The target was a bacterial methylated-DNA--protein-cysteine methyltransferase, a protein that repairs alkylated DNA. The site comprised an extended loop with accessible backbone groups, two helical stretches bearing charged side chains, and the largely nonpolar loop between those helices.

Target sequence: MLKQQKSSPVGDLFITIDEKWIRNISYDEPKNWELQEGNIIEKELFQALTTQLDDYFEGKREHFDLPVLLKGTDFQQKVWQALSEIPYGVVVSYKDIAISAGSPKAVQAVGQANRANPIPIIIPCHRCVKSNGELGGYNGADVDKKQYLLALEKGLSLS

Starting binder, a 90-residue minibinder: GLHINSPANRLARSFFREFYEAFMEQARLAREFGVTREYAKGVIREVYERLRRVLRERRGEFSEEEYRSLETRLDRLYALYLRRVADEIQ

A model of the two together, with the target as the first chain:
Amino acid sequence: MLKQQKSSPVGDLFITIDEKWIRNISYDEPKNWELQEGNIIEKELFQALTTQLDDYFEGKREHFDLPVLLKGTDFQQKVWQALSEIPYGVVVSYKDIAISAGSPKAVQAVGQANRANPIPIIIPCHRCVKSNGELGGYNGADVDKKQYLLALEKGLSLS
Amino acid sequence: GLHINSPANRLARSFFREFYEAFMEQARLAREFGVTREYAKGVIREVYERLRRVLRERRGEFSEEEYRSLETRLDRLYALYLRRVADEIQ
């Protein structure tokens, strides 16, 4: 297992890789966090992940090509799949995702699944906002991160 | 495990992009030139029918389960963008 930290324009990212799979990216340091170098396969995946993240934050990459393993309920899996289909620079509502995930009345539950995304940025939960355009459903400390990612994808100045 | 950039996911994402771009153009034309809601719906329908033909022609590239999932996802995108036309174009 690899546990590593990567600096980014949205703060430090706490990354877990297990075998051939990216398992978690966290904006917050997990409890009892200890760095683990991992094996050669995990280190190579970490290098690929950091390269693609650097390219993304520099505006040079719109799509990630990385193996992820998402564990969750069937409903969460459907929501995360729908999120992964939102193109770079496109913004949708929680209602849109509820429809796309096959549960058109489950808007509040979609918001909960969106917040439970274990691999943000790569699974683009930041591209999902309230119908009025407000950034609801994001933790208060992470609202600035969502705003940054949306501005980056729209090609806006981030100064 | 899942690769988020599988051939099926790439195709679904391309469907999403096609509807989005068509809708954004119709919304602009409605603001600038008065394109009607009914005309915009026709454009979205033309996108849907073309993409449905693309998916049918590429059926052999996908498992039965993947193909049925893509059909459902395409239908839901069509419904989504018809709703956006109804809500956002006068």

All structures and effects on binding described here came from computation rather than experiment. Each step was made on the reference, the best design up to that point, and its substitutions were carried forward only where stated.

Step 1 made F16I in binder helix 1, where Phe16 lay against target Glu85, Ile86, Pro87 and Val92. Predicted binding was about the same. Isoleucine reached only Glu85 and Pro87, suggesting that the ring's wider coverage was dispensable.

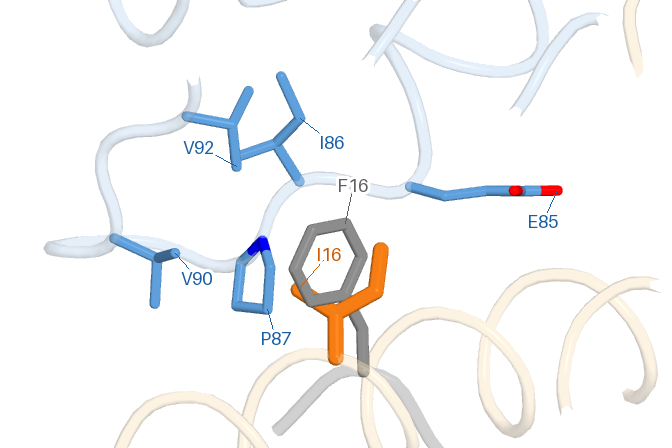
F16I near target Glu85, Ile86, Pro87 and Val92, with the old side chain gray, the new one orange and target residues blue. Throughout, dashed lines are the polar contacts of just the one model drawn; a bond that most other predictions lack is treated as absent in the text.

Step 2, I4T, replaced an isoleucine in the binder's N-terminal loop that touched target Phe64 and Ile122. The modelled interface improved, and this became the reference. Thr4 hydrogen-bonded to the backbone of target Phe64 and Leu66, paired its own backbone with Leu66 and rested against Val68. Threonine probably suited this exposed backbone because it offers a hydroxyl on a small, branched side chain.

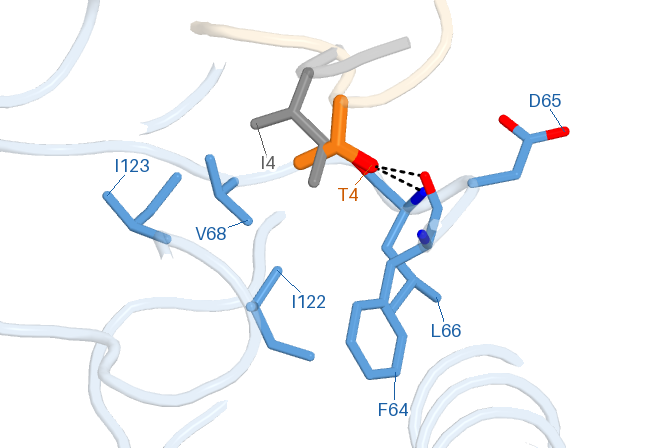
I4T beside target Phe64, Leu66, Val68 and Ile122.

Step 3 combined A12I in helix 1 with L80I in helix 3. Binder Ala12 had touched target Glu85, while Leu80 met target Asp96 and Ile99. The pair was predicted to bind better and was kept. Both isoleucines retained those partners, and binder Arg76 gained a hydrogen bond to the backbone of target Ser100. A closer fit may have helped, but neither substitution was tested alone.

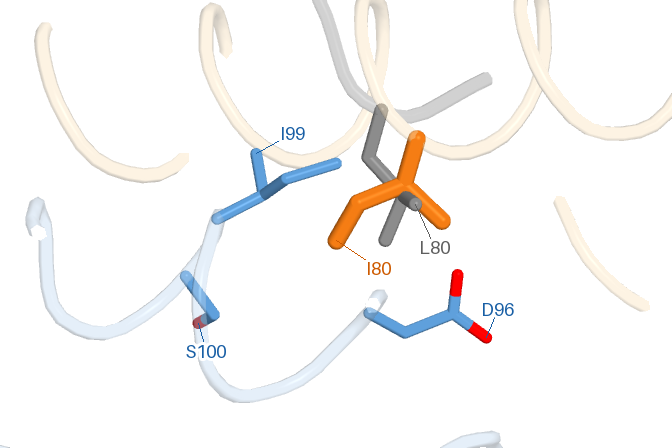
L80I with target Asp96, Ile99 and Ser100.

In step 4, T4D replaced the threonine bonded to the backbone of target Phe64 and Leu66. The modelled interface deteriorated sharply. Asp4 held no stable contact with the target, probably because a carboxylate cannot donate hydrogen bonds to backbone carbonyls and is costly to bury.

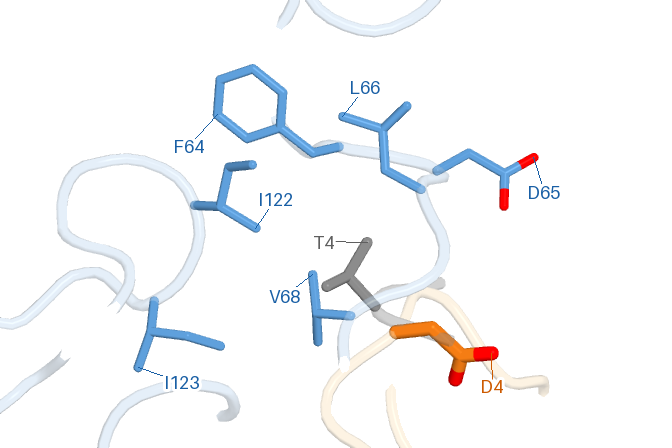
T4D near target Phe64, Asp65, Leu66 and Val68.

Step 5 introduced L2F and R83S. Binder Leu2 touched target Val68 and shared a backbone hydrogen bond with it, while Arg83 sat against the like-charged target Lys95. Predicted binding improved, giving a new reference. Phe2 kept the Val68 contacts and also reached target Leu70 and Ser84, and Ser83 hydrogen-bonded to Lys95. Binder Arg84 and Asp87 formed salt bridges with target Asp96 and Lys95, respectively. Broader packing, relief of repulsion or both could explain the gain.

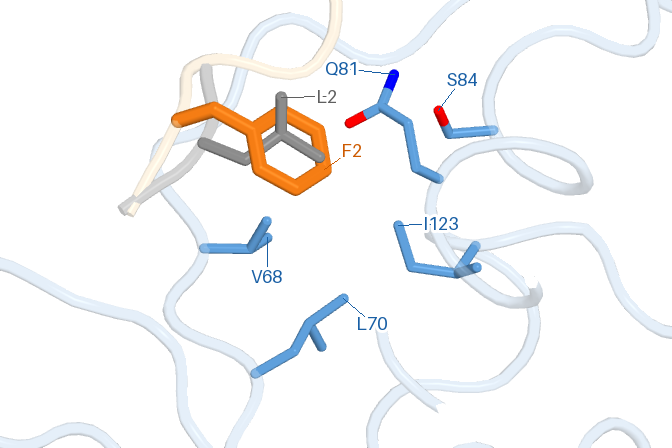
L2F among target Val68, Leu70 and Ser84.

Step 6 made N5M and N9L, where binder Asn5 rested on target Asp65 and Asn9 only grazed target Gln81, Ser84 and Glu85. The modelled interface held level. Met5 added target His63 and Leu9 settled against Glu85, but binder Arg13 lost its hold on His63, so gains and losses may have cancelled.

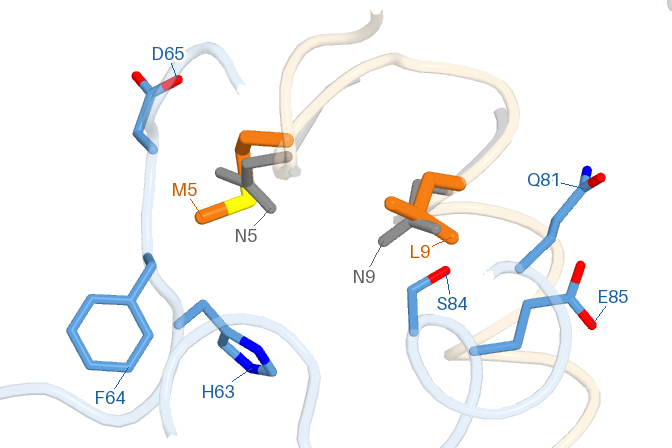
N5M and N9L with target His63, Asp65, Ser84 and Glu85.

F2Y and H3W made up step 7. Binder Phe2 had contacted target Val68, Leu70 and Ser84, while His3 hydrogen-bonded to target Asp65 and lay on Leu66 and Pro67. There was little change in predicted binding. Tyr2 kept only Val68, and Trp3 covered the histidine's partners without the hydrogen bond. The preserved backbone pairing may have mattered more than ring identity.

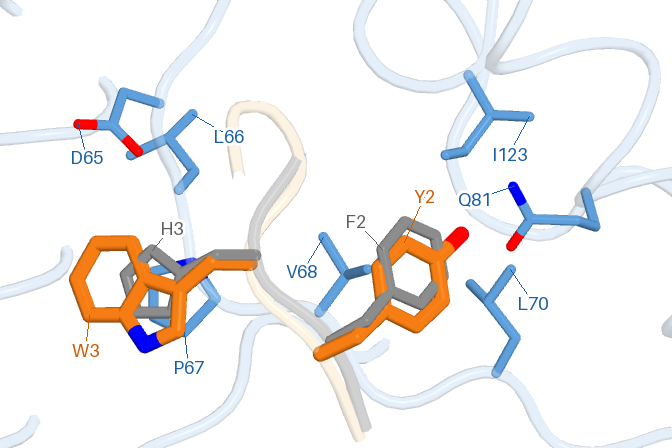
F2Y and H3W along target Asp65, Leu66, Pro67 and Val68.

Step 8 paired H3Y, at the same histidine, with I80L, where binder Ile80 touched target Asp96, Ile99 and Ser100. This variant was predicted to bind about as well as the reference. Tyr3 lay on target Leu66 and Pro67, and Leu80 touched only Asp96. The contacts did not explain why these losses cost so little.

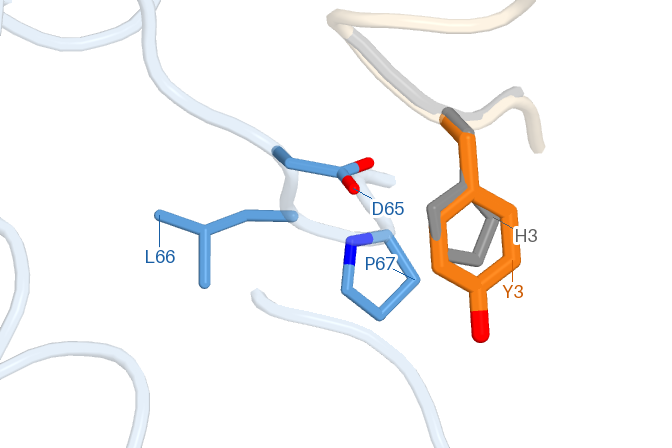
H3Y beside target Asp65, Leu66 and Pro67.

Step 9 tested H3F alone, replacing the imidazole bonded to target Asp65. The modelled interface was essentially unchanged. Phe3 touched only target Pro67, which suggested that a ring over the proline sufficed without the hydrogen bond.

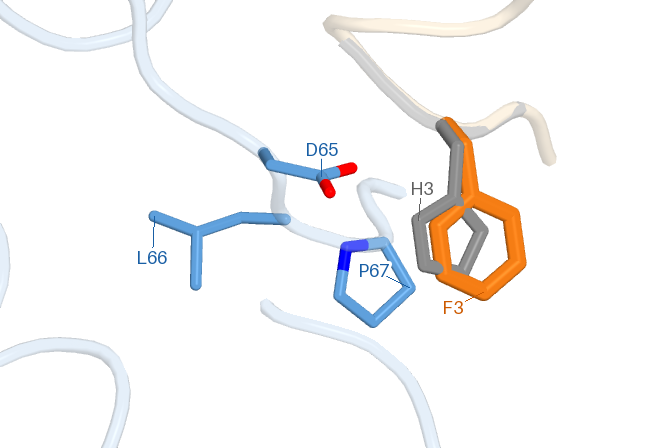
H3F beside target Asp65, Leu66 and Pro67.

Step 10 brought R13P and R84K. Binder Arg13 hydrogen-bonded to target His63 and touched Glu85 and Pro87, while binder Arg84 formed a salt bridge with target Asp96. The design was predicted to bind worse. Lys84 preserved the bridge, but Pro13 lost His63. Proline also lacks a backbone NH and may have strained helix 1, although its effect was not isolated.

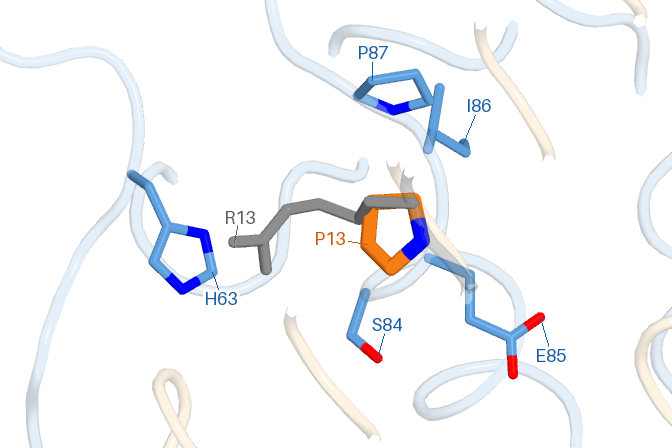
R13P near target His63, Glu85 and Pro87.

In step 11, N9Q lengthened an asparagine that only brushed target Gln81, Ser84 and Glu85, and I80V trimmed the residue against target Asp96, Ile99 and Ser100. The modelled interface improved, and both substitutions entered the reference. Gln9 hydrogen-bonded to the side chain and backbone of target Ser84, while Val80 kept the isoleucine's partners. Glutamine's reach plausibly helped, though the valine may have contributed. The salt bridge from binder Arg84 was lost.

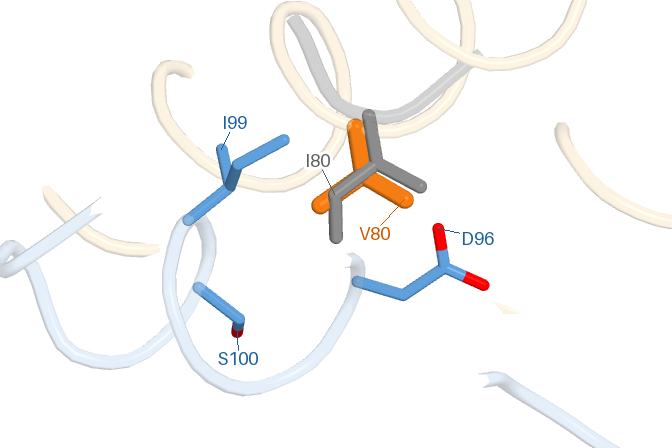
I80V with target Asp96, Ile99 and Ser100.

Step 12 made R17V and R73Y. Binder Arg17 lay on target Pro87 and hydrogen-bonded to the Tyr88 backbone, and Arg73 formed a salt bridge with target Glu85. Predicted binding worsened. Val17 and Tyr73 still touched Pro87 and Glu85, respectively, but packing apparently could not replace the lost polar interactions.

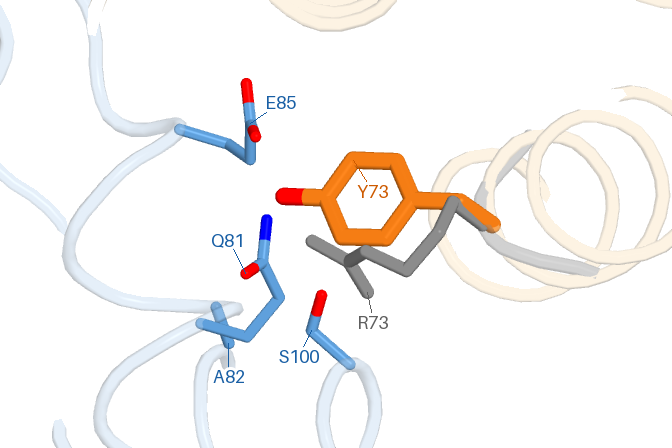
R73Y near target Gln81, Glu85 and Ser100.

Step 13 combined F2Y and R76Q, with binder Phe2 then against target Val68 and Ser84, and Arg76 against target Ser100 and Gly102. The modelled interface neither improved nor deteriorated appreciably. Tyr2 retained Val68 and Gln76 retained Ser100, so the other contacts seemed expendable.

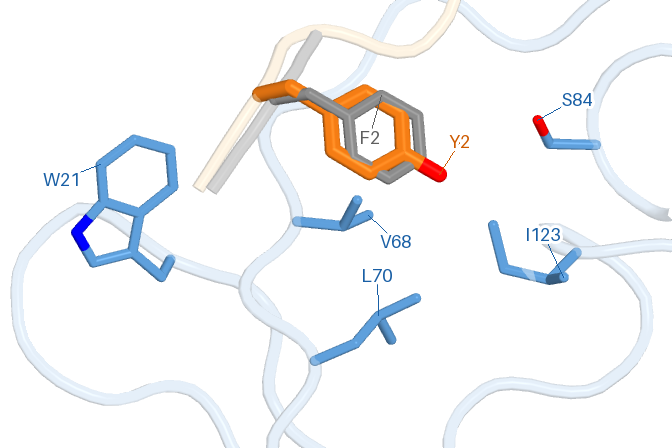
F2Y among target Val68, Leu70 and Ser84.

N5M and R76V followed in step 14, at binder residues touching target Asp65 and the Ser100 and Gly102 pair, respectively. The variant was predicted to bind far worse. Met5 added target His63 as binder Arg13 lost it, Val76 kept only Ser100, and binder Val80 lost Ser100. Since N5M had been tolerated in step 6, valine was the likelier cause, although the backgrounds differed.

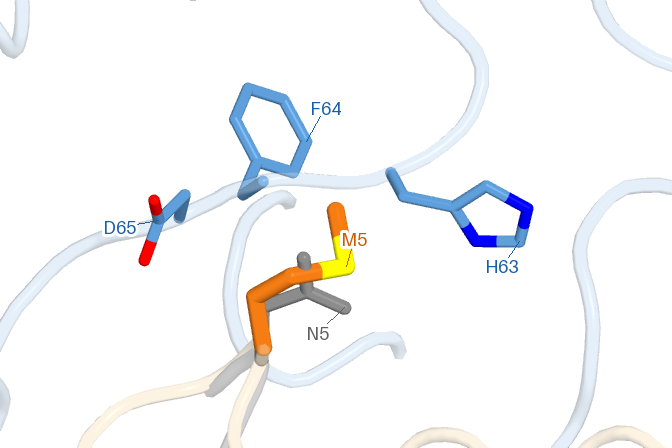
N5M beside target His63, Phe64 and Asp65.

Step 15 applied H3Y and N5T, where binder His3 now touched only target Pro67 and Asn5 touched target Asp65. The modelled interface deteriorated. Tyr3 spread over target Asp65, Leu66 and Pro67, and Thr5 added a hydrogen bond to the target Phe64 backbone. These added contacts left the decline unexplained.

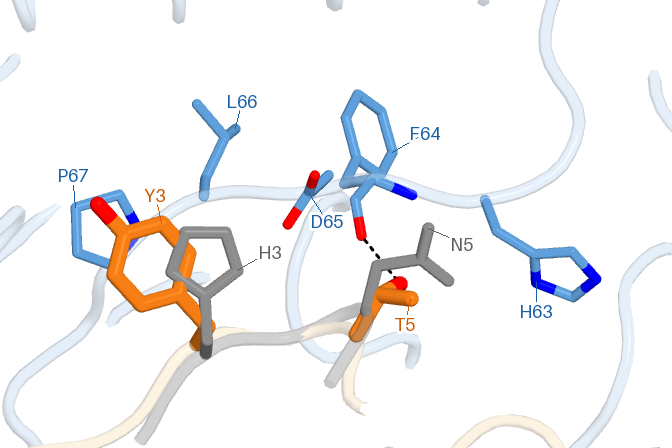
H3Y and N5T along target Phe64, Asp65, Leu66 and Pro67.

Step 16 made G1W and R76I. Binder Gly1 skimmed target Trp21, Val68 and Leu69, while Arg76 met target Ser100 and Gly102. Worse binding was predicted. Trp1 lay against Trp21 and Leu69, Ile76 kept only Ser100, and binder Val80 again lost Ser100. The resemblance to step 14 suggested that β-branching fitted poorly at helical position 76, though the tryptophan could also have been responsible.

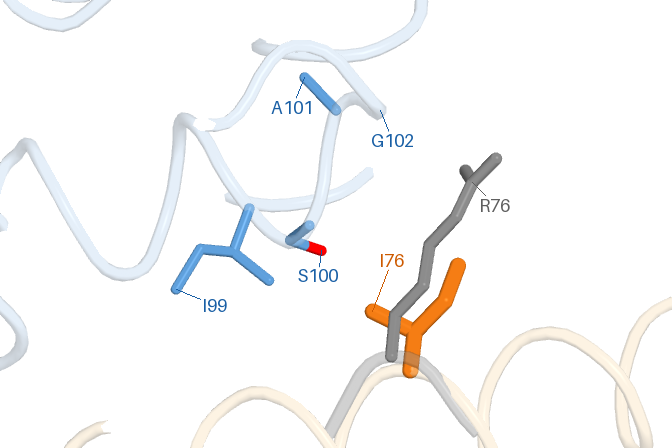
R76I near target Ile99, Ser100 and Gly102.

Step 17 joined G1L, at that loosely placed glycine, with T4Y, at the threonine bonded to target Phe64 and Leu66. The result was a poorer modelled interface. Leu1 reached target Leu70 and Gln77, but Tyr4 made only glancing contact, and binder Phe2 lost its backbone bond to target Val68. The bulky ring may have pushed the paired loops apart.

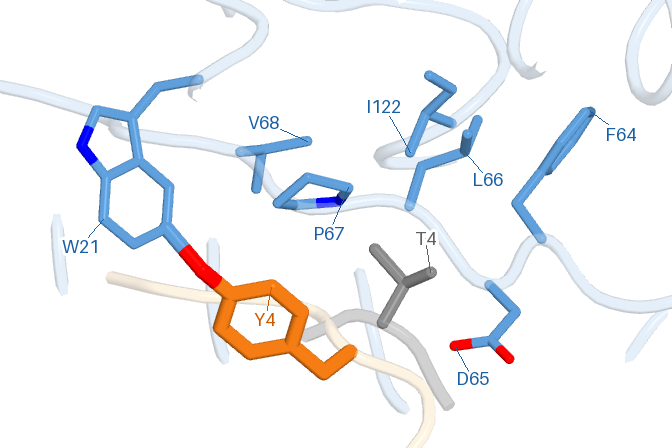
T4Y near target Phe64, Asp65, Leu66 and Val68.

Step 18 introduced E25Q, at a helix 1 position with no lasting target contact, and V80M, where binder Val80 touched target Asp96, Ile99 and Ser100. Predicted binding stayed much the same. Gln25 remained unengaged and Met80 kept Asp96 and Ile99, consistent with a patch that accepted several aliphatic shapes.

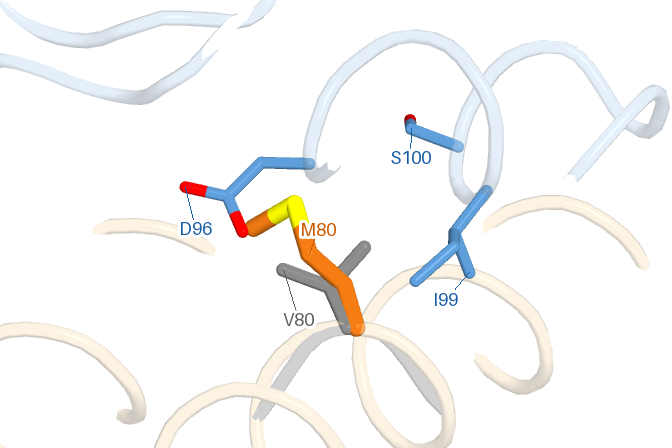
V80M with target Asp96, Ile99 and Ser100.

The best design overall came from step 11 and carried L2F, I4T, N9Q, A12I, L80V and R83S. It was predicted to bind far better than the start, with a confidently modelled interface.

Final sequence: GFHTNSPAQRLIRSFFREFYEAFMEQARLAREFGVTREYAKGVIREVYERLRRVLRERRGEFSEEEYRSLETRLDRLYAVYLSRVADEIQ

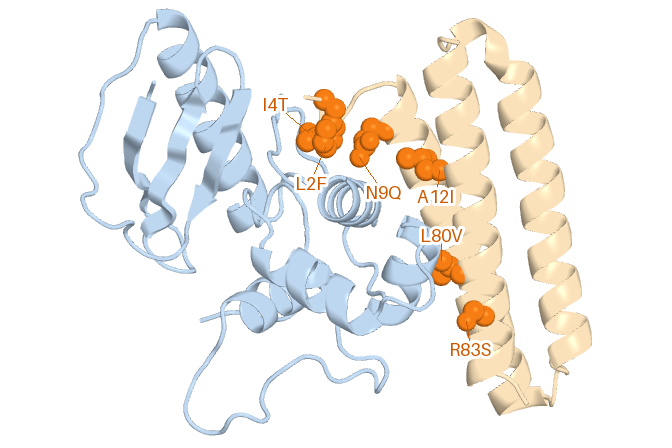
The whole final complex, with the target pale blue, the binder pale orange and side chains that differ from the start as orange spheres.

The predictions favored a binder whose N-terminal loop paired with the target backbone from Phe64 to Val68. Binder Thr4 was the clearest preference, accompanied by aromatic rings at positions 2 and 3 and by Asn5. In helix 1, the favored design had Gln9 bonding to target Ser84, Ile12 against target Glu85, Arg13 reaching target His63 and Arg17 bonding to the target Tyr88 backbone. Either phenylalanine or isoleucine served at position 16. In helix 3, it matched the target's charges, with binder Arg73 opposite Glu85 and binder Ser83 and Asp87 opposite Lys95. Position 76 suited a long polar side chain, and position 80 an aliphatic one.

The predictions most clearly disfavored aspartate at binder position 4. On the weaker evidence of paired substitutions, they also argued against tyrosine there, proline at 13, valine or isoleucine at 76, H3Y together with N5T, and replacing both Arg17 and Arg73.